# Reshaping a minibinder's interface with DNA polymerase III

The starting design was a helical minibinder of 94 residues, modelled with its first two helices against DNA polymerase III from Enterobacterales. The target sequence may represent just one domain.

Target: MGRWWRYKWITFHPSLTLGDDLIRPSIGIKPKIMVILDNANGNDGRTGYFMENGYDDFKAKLLTAGDLRMGDLYVTGVCKKVKDKEKDYTKDEIGQFTDFMREEINLVRPTYVLTCGSRATSLFNNKSKPSDLVGRKEYLPELDVTVFYGFNPNILYFRPEEGEKLEAILAEVAETISK

Starting design: PPESQLSREERKQRRKEERVKEGLTEFTKEALAEILRVYKESPSKEEPKEMIEEFIEEMDFQIKLYKKAGVPSVADHLLSLLKVMLQAYDALFN

Predicted complex (target, then binder):
């Protein structure tokens, strides 16, 4: 990964440059893995960047798992706007976001992906139920990518017992990308 | 057309395009500086050659994206930057 600038090309994609309302990827100095969230949250809306603030427990677990920091990540999300409090995304919005996310994947060409939600998981595997994929990894030859299937870390606020499962997923990620 | 003949929305769009062109120029300069650093420091010329070839390929792809988006001013600017990168490529690797 001696080509730090390769990942910067997405920031010049016309969908991002000409549509200033979209939440932008947080691109580390030496990205080793693309982390895909299902959608932006309120913190992302305030900063303009995915995961720039917040996700403290997730970031702590990454550090513990293998000394992985934001500088090691390319963090993005499928739905690149903060959801309206009273309305879910429309089908048309989800379709447009999904199409753009597929373009983003093709442009960045990540070697490794960690999915952090069902919407993100479905980009790579739509044959299995996303909850059944959590904790598994899959090599997809058509994209030349290894995908680690995770879940939305925010679920830990409601189900803190899932913390050990997240730790196990992140440990496998750290083990694999360090080779 | 002259700016005085543009609607408010067209002027806003033109200013966004100028910011993009400035950013692409700076990005291209930064990438070339890194390629030159690797060229000078590396025992093999294969890595810097691959770096610039990949950057050029991505520039070509971005030109197509901006043409498809109906924004030829950015595409034309990228083409001018591409010519600079091709000259650098020829000078370094012949």
């Amino acid at each position: 990964m001696g080509r730090w600038w390769r990942y910067k090309w997405i920031t010049f994609h016309p969908s991002l440059t000409l549509g200033d309302d979209l939440i932008r990827p947080s691109i580390g100095i030496k990205p080793k893995i693309m982390v895909i969230l299902d959608n932006a949250n309120g913190n992302d809306g305030r900063t303009g960047y995915f995961m720039e603030n917040g996700y403290d427990d997730f970031k702590a677990k990454l550090l513990t798992a293998g000394d992985l920091r934001m500088g090691d990540l390319y963090v993005t999300g499928v739905c690149k706007k903060v959801k309206d409090k009273e309305k879910d995304y429309t089908k048309d919005e989800i379709g447009q976001f999904t199409d753009f996310m597929r373009e983003e994947i093709n442009l960045v060409r990540p070697t490794y992906v960690l999915t952090c939600g069902s919407r993100a998981t479905s980009l790579f595997n739509n044959k299995s139920k996303p909850s059944d994929l959590v904790g598994r990894k899959e090599y997809l030859p058509e994209l030349d990518v290894t995908v680690f299937y995770g879940f939305n870390p925010n679920i830990l606020y409601f189900r803190p017992e899932e913390g050990e499962k997240l730790e196990a997923i992140l440990a496998e990620v750290a083990e694999t990308i360090s080779k | 057309p002259p700016e005085s003949q543009l609607s408010r929305e067209e002027r806003k769009q033109r200013r966004k395009e100028e910011r993009v062109k400035e950013g692409l120029t700076e990005f291209t300069k930064e990438a070339l500086a890194e390629i030159l650093r690797v060229y000078k420091e590396s025992p093999s010329k294969e890595e810097p050659k691959e770096m610039i070839e990949e950057f050029i390929e991505e520039m070509d792809f971005q030109i197509k994206l901006y043409k498809k988006a109906g924004v030829p001013s950015v595409a034309d600017h990228l083409l001018s930057l591409l010519k600079v990168m091709l000259q650098a490529y020829d000078a370094l690797f012949n």

Binder helix 1 laid F27 across the target's W4, W5, K8, W9 and F12, while its K16 and V20 reached target L18 and T17, respectively. Binder helix 2 ran from target R3, past W9, to P14 and L107. All structures and binding effects here are model predictions, so experiments might show something different.

Each candidate added substitutions to the best binder so far, the current lead, and was compared with it.

## The face around target W9

The first candidate was R19D+M59F. Binder R19, in helix 1, had no lasting contact with the target, and M59, in helix 2, lay against target W9. Predicted binding was about the same, so the starting design stayed. D19 made no steady contact either, and F59 simply met the same tryptophan.

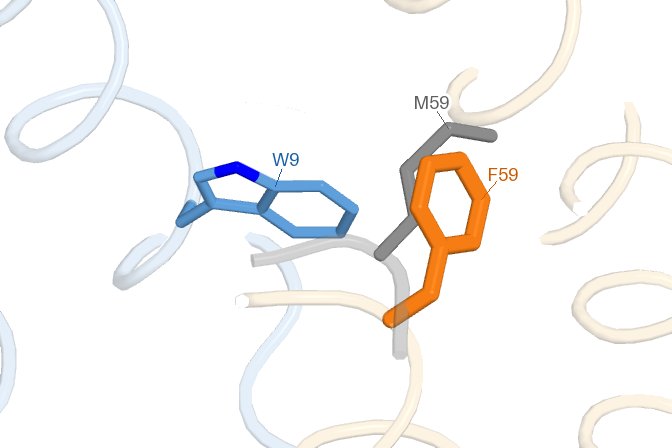
M59F beside target W9, with the old side chain in gray, the new one in orange and target residues in blue. Only one of the repeated predictions is pictured each time, with dashes for its possible hydrogen bonds; the text follows the consensus of the predictions, so the two can differ.

Next came Q62F, at a helix 2 glutamine that also rested on target W9. This candidate was predicted to bind more tightly and became the current lead. F62 reached target F12 as well as W9, probably because a flat, nonpolar ring suited these aromatic neighbours better than a polar amide. Binder E54 also gained a salt bridge to target R109, and E58 a hydrogen bond to target W9.

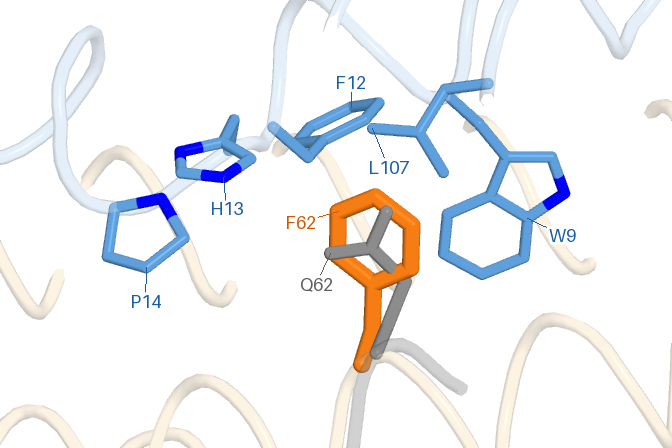
Q62F among target W9, F12, H13, P14 and L107.

## The flanks of target W4 and W5

In E34K+E54G+L65Y, the helix 1 glutamate had only grazed target M1, W4 and W5. In helix 2, E54 had formed salt bridges with target R3 and R109, and L65 had touched target P14. The combination was predicted to bind more weakly and was dropped.

K34 settled against target W4 and Y65 spread over target H13, P14 and L107, but G54 lost both bridges. Also gone were the binder's I35 contact with target W5, its E50 bridge to target R3 and its E58 hydrogen bond to target W9. Glycine may have loosened the helix, or tyrosine may have fitted awkwardly, but no single substitution could be blamed.

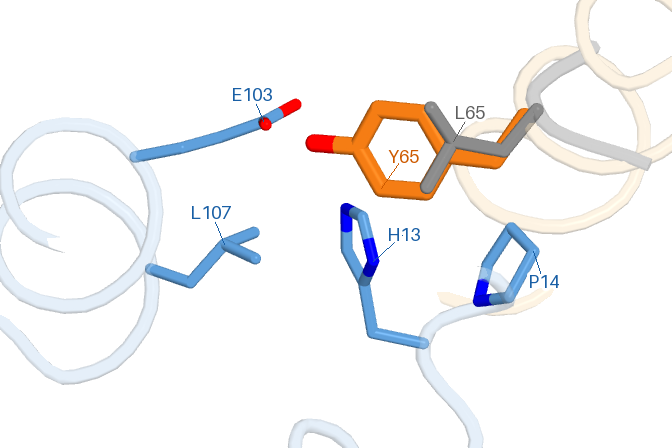
L65Y with target H13, P14, E103 and L107.

A31G+E54P replaced a helix 1 alanine lying against target W5, along with the same bridging glutamate. Predicted binding hardly changed, and the current lead was retained. G31 only brushed target W5, and P54 met target G2. The salt bridges from binder positions 50 and 54 vanished again, as did the E58 hydrogen bond, so those losses alone probably did not explain the previous result.

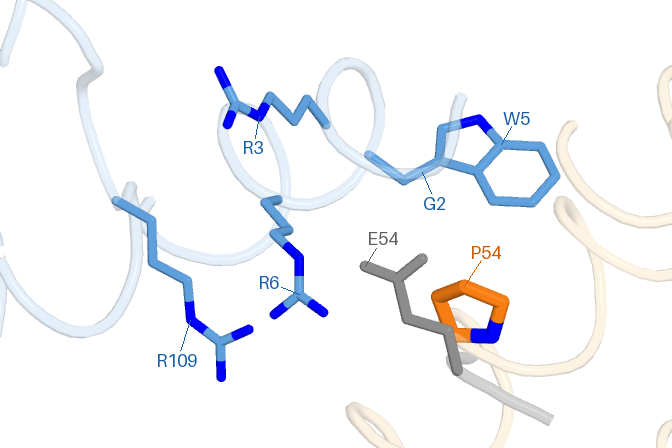
E54P near target G2, R3, W5, R6 and R109.

Q13R+A31V altered two helix 1 residues, a glutamine skimming target L18 and the alanine beside target W5. The candidate was predicted to bind about as well as the current lead and was not kept. R13 found no steady partner. V31 touched target W4 and W5, and binder E58 gained a hydrogen bond to the latter, but binder F27 lost target W4 and I35 lost target W5. The larger side chain seemed to redistribute contact more than add it.

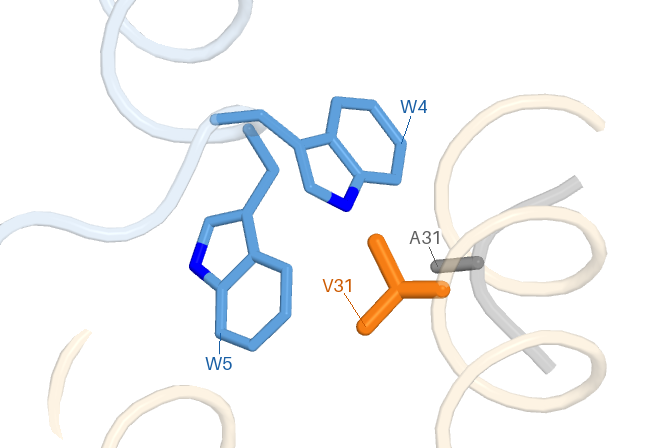
A31V next to target W4 and W5.

## Charged positions along both helices

K16E+E58D changed a helix 1 lysine that lay against target L18 and paired with target D20. It also shortened the helix 2 glutamate that hydrogen-bonded to target W9 and paired with target R109. No clear change in binding was predicted, and the pair was set aside. D58 preserved the glutamate's interactions. E16 lost the salt bridge and only grazed target T17 and L18, and binder E50 lost its bridge to target R3. Neither bridge appeared essential.

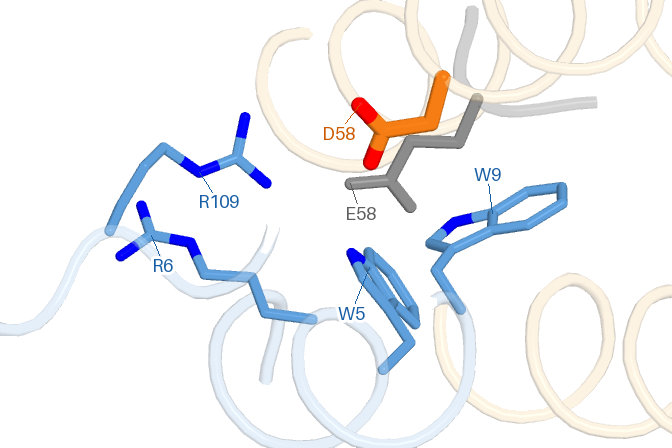
E58D with target W5, R6, W9 and R109.

E58D returned in E17K+E58D+L78N. Binder E17, in helix 1, had lightly touched target L18, and L78, in helix 3, had just reached target W9. Once more, predicted binding stayed level and the current lead stood. D58 behaved as before, K17 remained marginal and N78 made no steady contact. Binder Q13 gained a hydrogen bond to the target L18 backbone and E34 met target W5, perhaps offsetting a lost hydrogen bond between binder Y66 and target T17.

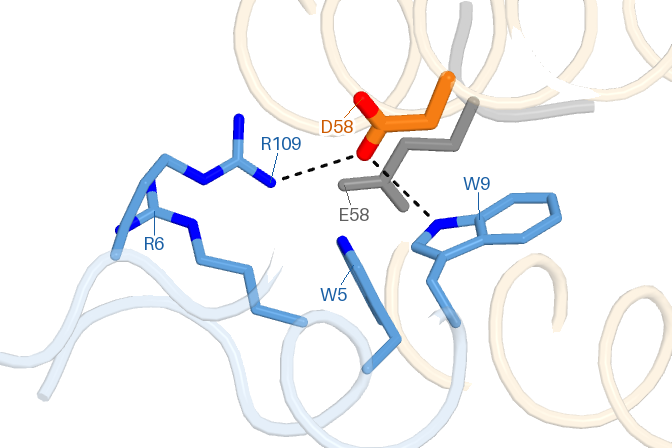
E58D amid target W5, R6, W9 and R109.

E47I replaced a helix 2 glutamate that had no regular target partner. It left predicted binding essentially unchanged and was not carried forward. The isoleucine found nothing to hold, and the bridge from binder E50 to target R3 again disappeared at no apparent cost.

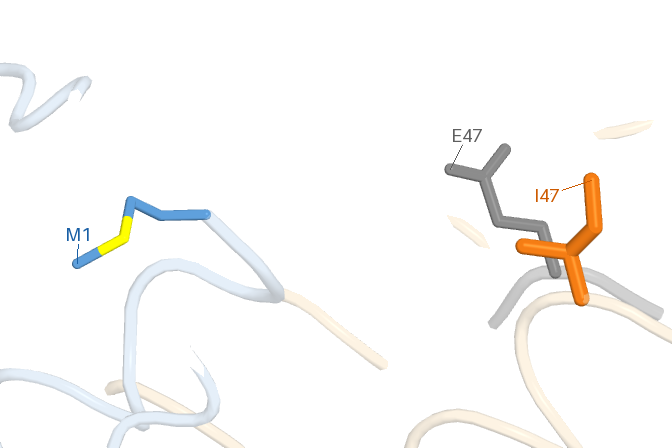
E47I and target M1.

## Around target F12, P14 and L107

F61Y+Y66H exchanged two rings in helix 2. F61 had rested on target L107. Y66 had covered target P14 and L18 while hydrogen-bonding to target T17 and the F12 backbone. Tighter binding was predicted, and this candidate became the current lead.

Y61 kept the contact with target L107, and its added hydroxyl allowed a hydrogen bond to target E103. H66 retained only target P14. Elsewhere, binder E58 gained a hydrogen bond to target W5, and E50 lost its bridge. The bond to target E103 was a plausible source of the gain, but neither substitution was tested alone.

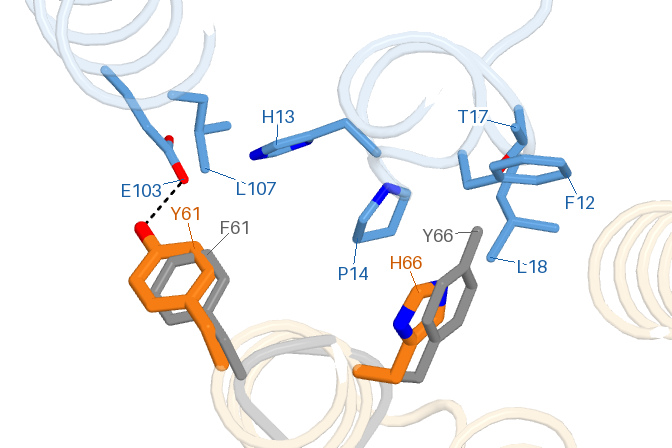
F61Y+Y66H with target F12, P14, T17, L18, E103 and L107.

V20Y+G23Y put two large rings into helix 1, where V20 had touched target T17 and G23 had scarcely reached target F12. The pair was predicted to bind more weakly and was discarded. Both tyrosines met target F12, and Y20 hydrogen-bonded to its backbone while keeping target T17. Binder E58 lost its bond to target W5. These contacts did not readily explain the decline, though the added bulk may have disturbed how the helices sat.

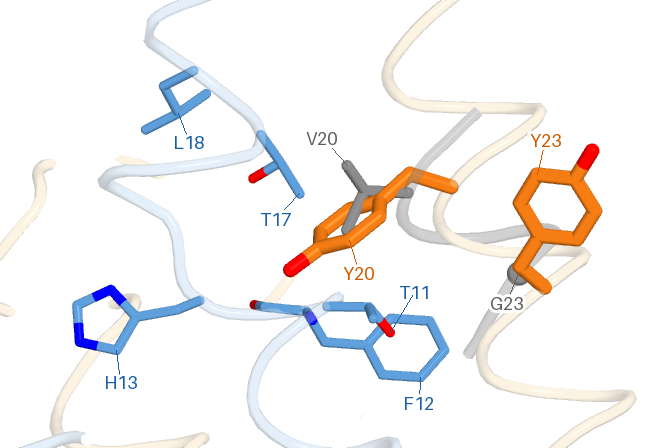
V20Y+G23Y beside target T11, F12, H13, T17 and L18.

In the current lead, binder F62 now nestled among target W9, F12, H13 and L107. K16E+E58D+F62E replaced it, together with the lysine against target L18 and the glutamate bonded to target W5, W9 and R109. This candidate was predicted to bind far more weakly and was rejected.

E62 held only target W9, E16 slipped off target L18, and D58 lacked the bond to target W5. Binder E54 lost a bridge to target R6, although H66 gained a hydrogen bond to the target F12 backbone. Because K16E+E58D had been neutral in an earlier lead, F62E was the likeliest cause: it put a charge, which is costly to strip of water, into a largely nonpolar site.

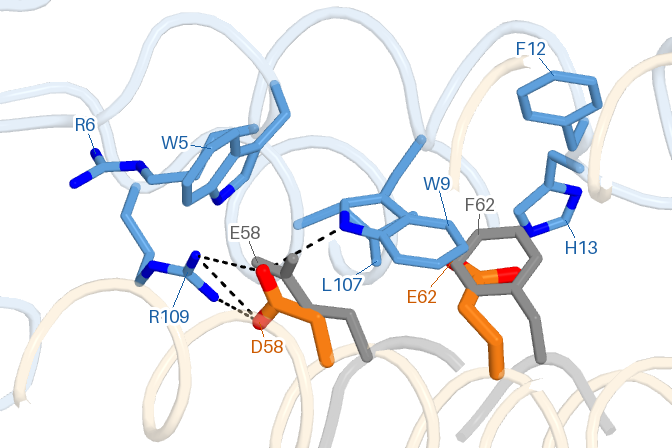
E58D+F62E among target W5, R6, W9, F12, H13, L107 and R109.

A31V+F62M revisited the same phenylalanine and the alanine against target W5. Weaker binding was predicted, so the current lead stayed. M62 kept target W9, F12 and L107 but lost H13, and binder E54 and H66 shifted as in the previous candidate. V31 again reached target W4 as binder F27 and I35 gave up tryptophan contacts. Since A31V had belonged to a neutral candidate earlier, the result suggested that a flexible nonpolar chain could not fully replace the ring.

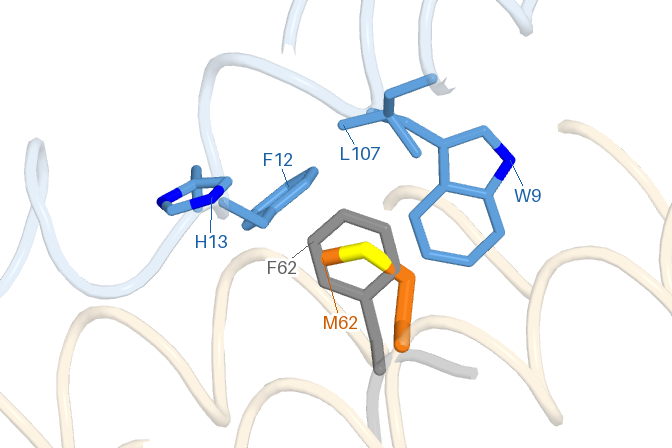
F62M with target W9, F12, H13 and L107.

## The stretch from target P14 to L18, and back to W5

I35L+V71Y changed a helix 1 isoleucine touching target W5 and a loop valine touching target L18. Predicted binding was comparable, and neither substitution was kept. Y71 covered target P14 and L18 and hydrogen-bonded to the latter's backbone, and binder V20 also reached that leucine. L35 lost its hold on the target, so gains and losses may have cancelled.

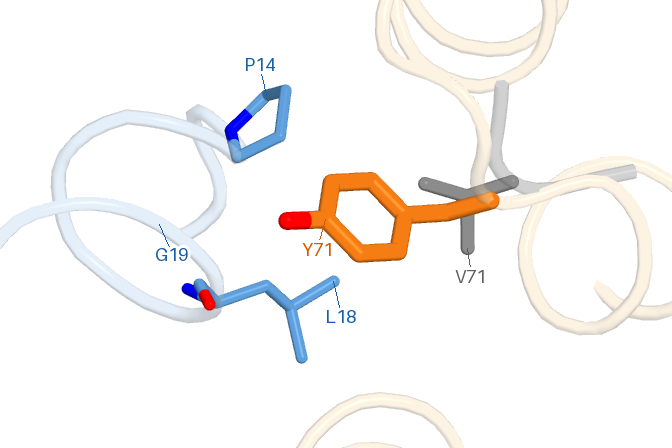
V71Y near target P14, L18 and G19.

M59S+A69L altered the helix 2 residues lying against target W9 and P14, respectively. The candidate was predicted to bind neither more tightly nor more weakly and was passed over. Both new residues kept the same partners. With methionine, phenylalanine and serine all accommodated, binder position 59 seemed fairly indifferent to size.

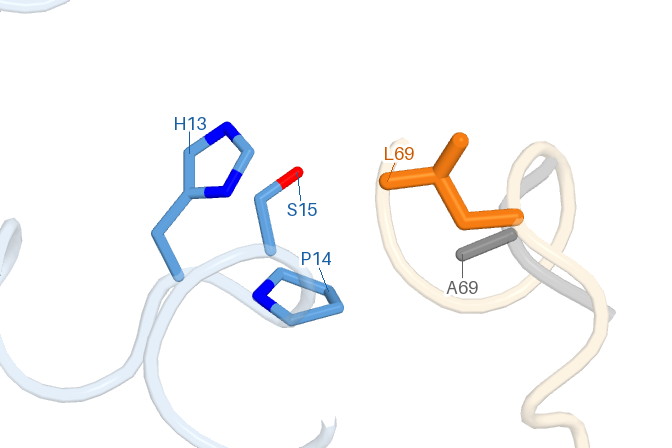
A69L beside target H13, P14 and S15.

E17G+A31M+E58R replaced the glutamate now resting on target L18, the alanine at target W5, and the glutamate bonded to target W5, W9 and R109. This candidate was predicted to bind more tightly and became the current lead.

R58 lay along target W9 and L107 and hydrogen-bonded to the L107 backbone, despite sitting near the like charges of target R6 and R109. M31 stayed against target W5, while G17 only grazed target L18. Binder K12 gained a bridge to target D20, Q13 bonded to the target L18 backbone, and E54 met target W5. Binder I35 and M51 lost that tryptophan, and M51 also lost target R3. Arginine's reach may have outweighed the repulsion, but the three substitutions shared the credit.

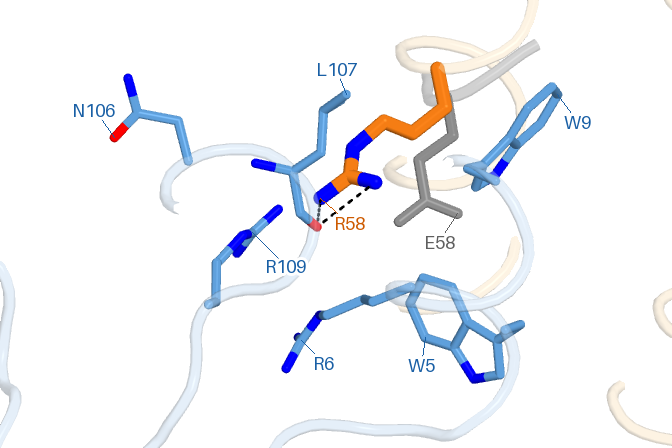
E58R with target W5, R6, W9, N106, L107 and R109.

## What this target wants from a binder

The best design carried E17G+A31M+E58R+F61Y+Q62F+Y66H. It was predicted to bind far more tightly than the starting design, with a confidently modelled interface.

Final design: PPESQLSREERKQRRKGERVKEGLTEFTKEMLAEILRVYKESPSKEEPKEMIEEFIERMDYFIKLHKKAGVPSVADHLLSLLKVMLQAYDALFN

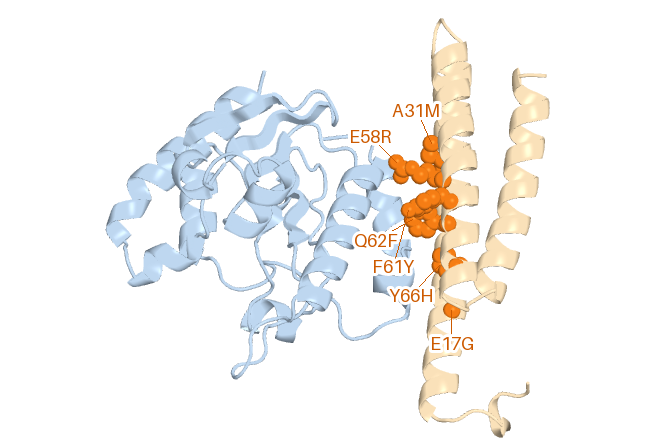
The final complex, with the target in pale blue, the binder in pale orange and side chains that differ from the start as orange spheres.

Above all, the predictions favored an aromatic ring at binder position 62, among target W9, F12, H13 and L107. Phenylalanine there was the only improvement traced to a single substitution. Binder F27 covered the neighbouring aromatic surface, and L24 met target F12, though neither was varied.

Within combinations, the predictions favored tyrosine at binder position 61, touching target L107 and hydrogen-bonding to E103, paired with histidine at 66 against target P14. They also favored a long arginine at 58 reaching the target L107 backbone, together with methionine at 31 against target W5 and glycine at 17.

Binder positions 59 and 69 appeared tolerant, and several salt bridges at the rim seemed dispensable. The predictions argued against losing the ring at 62, especially for an acid, against paired tyrosines at 20 and 23, and against E34K+E54G+L65Y together. Extra contacts alone did not ensure tighter predicted binding.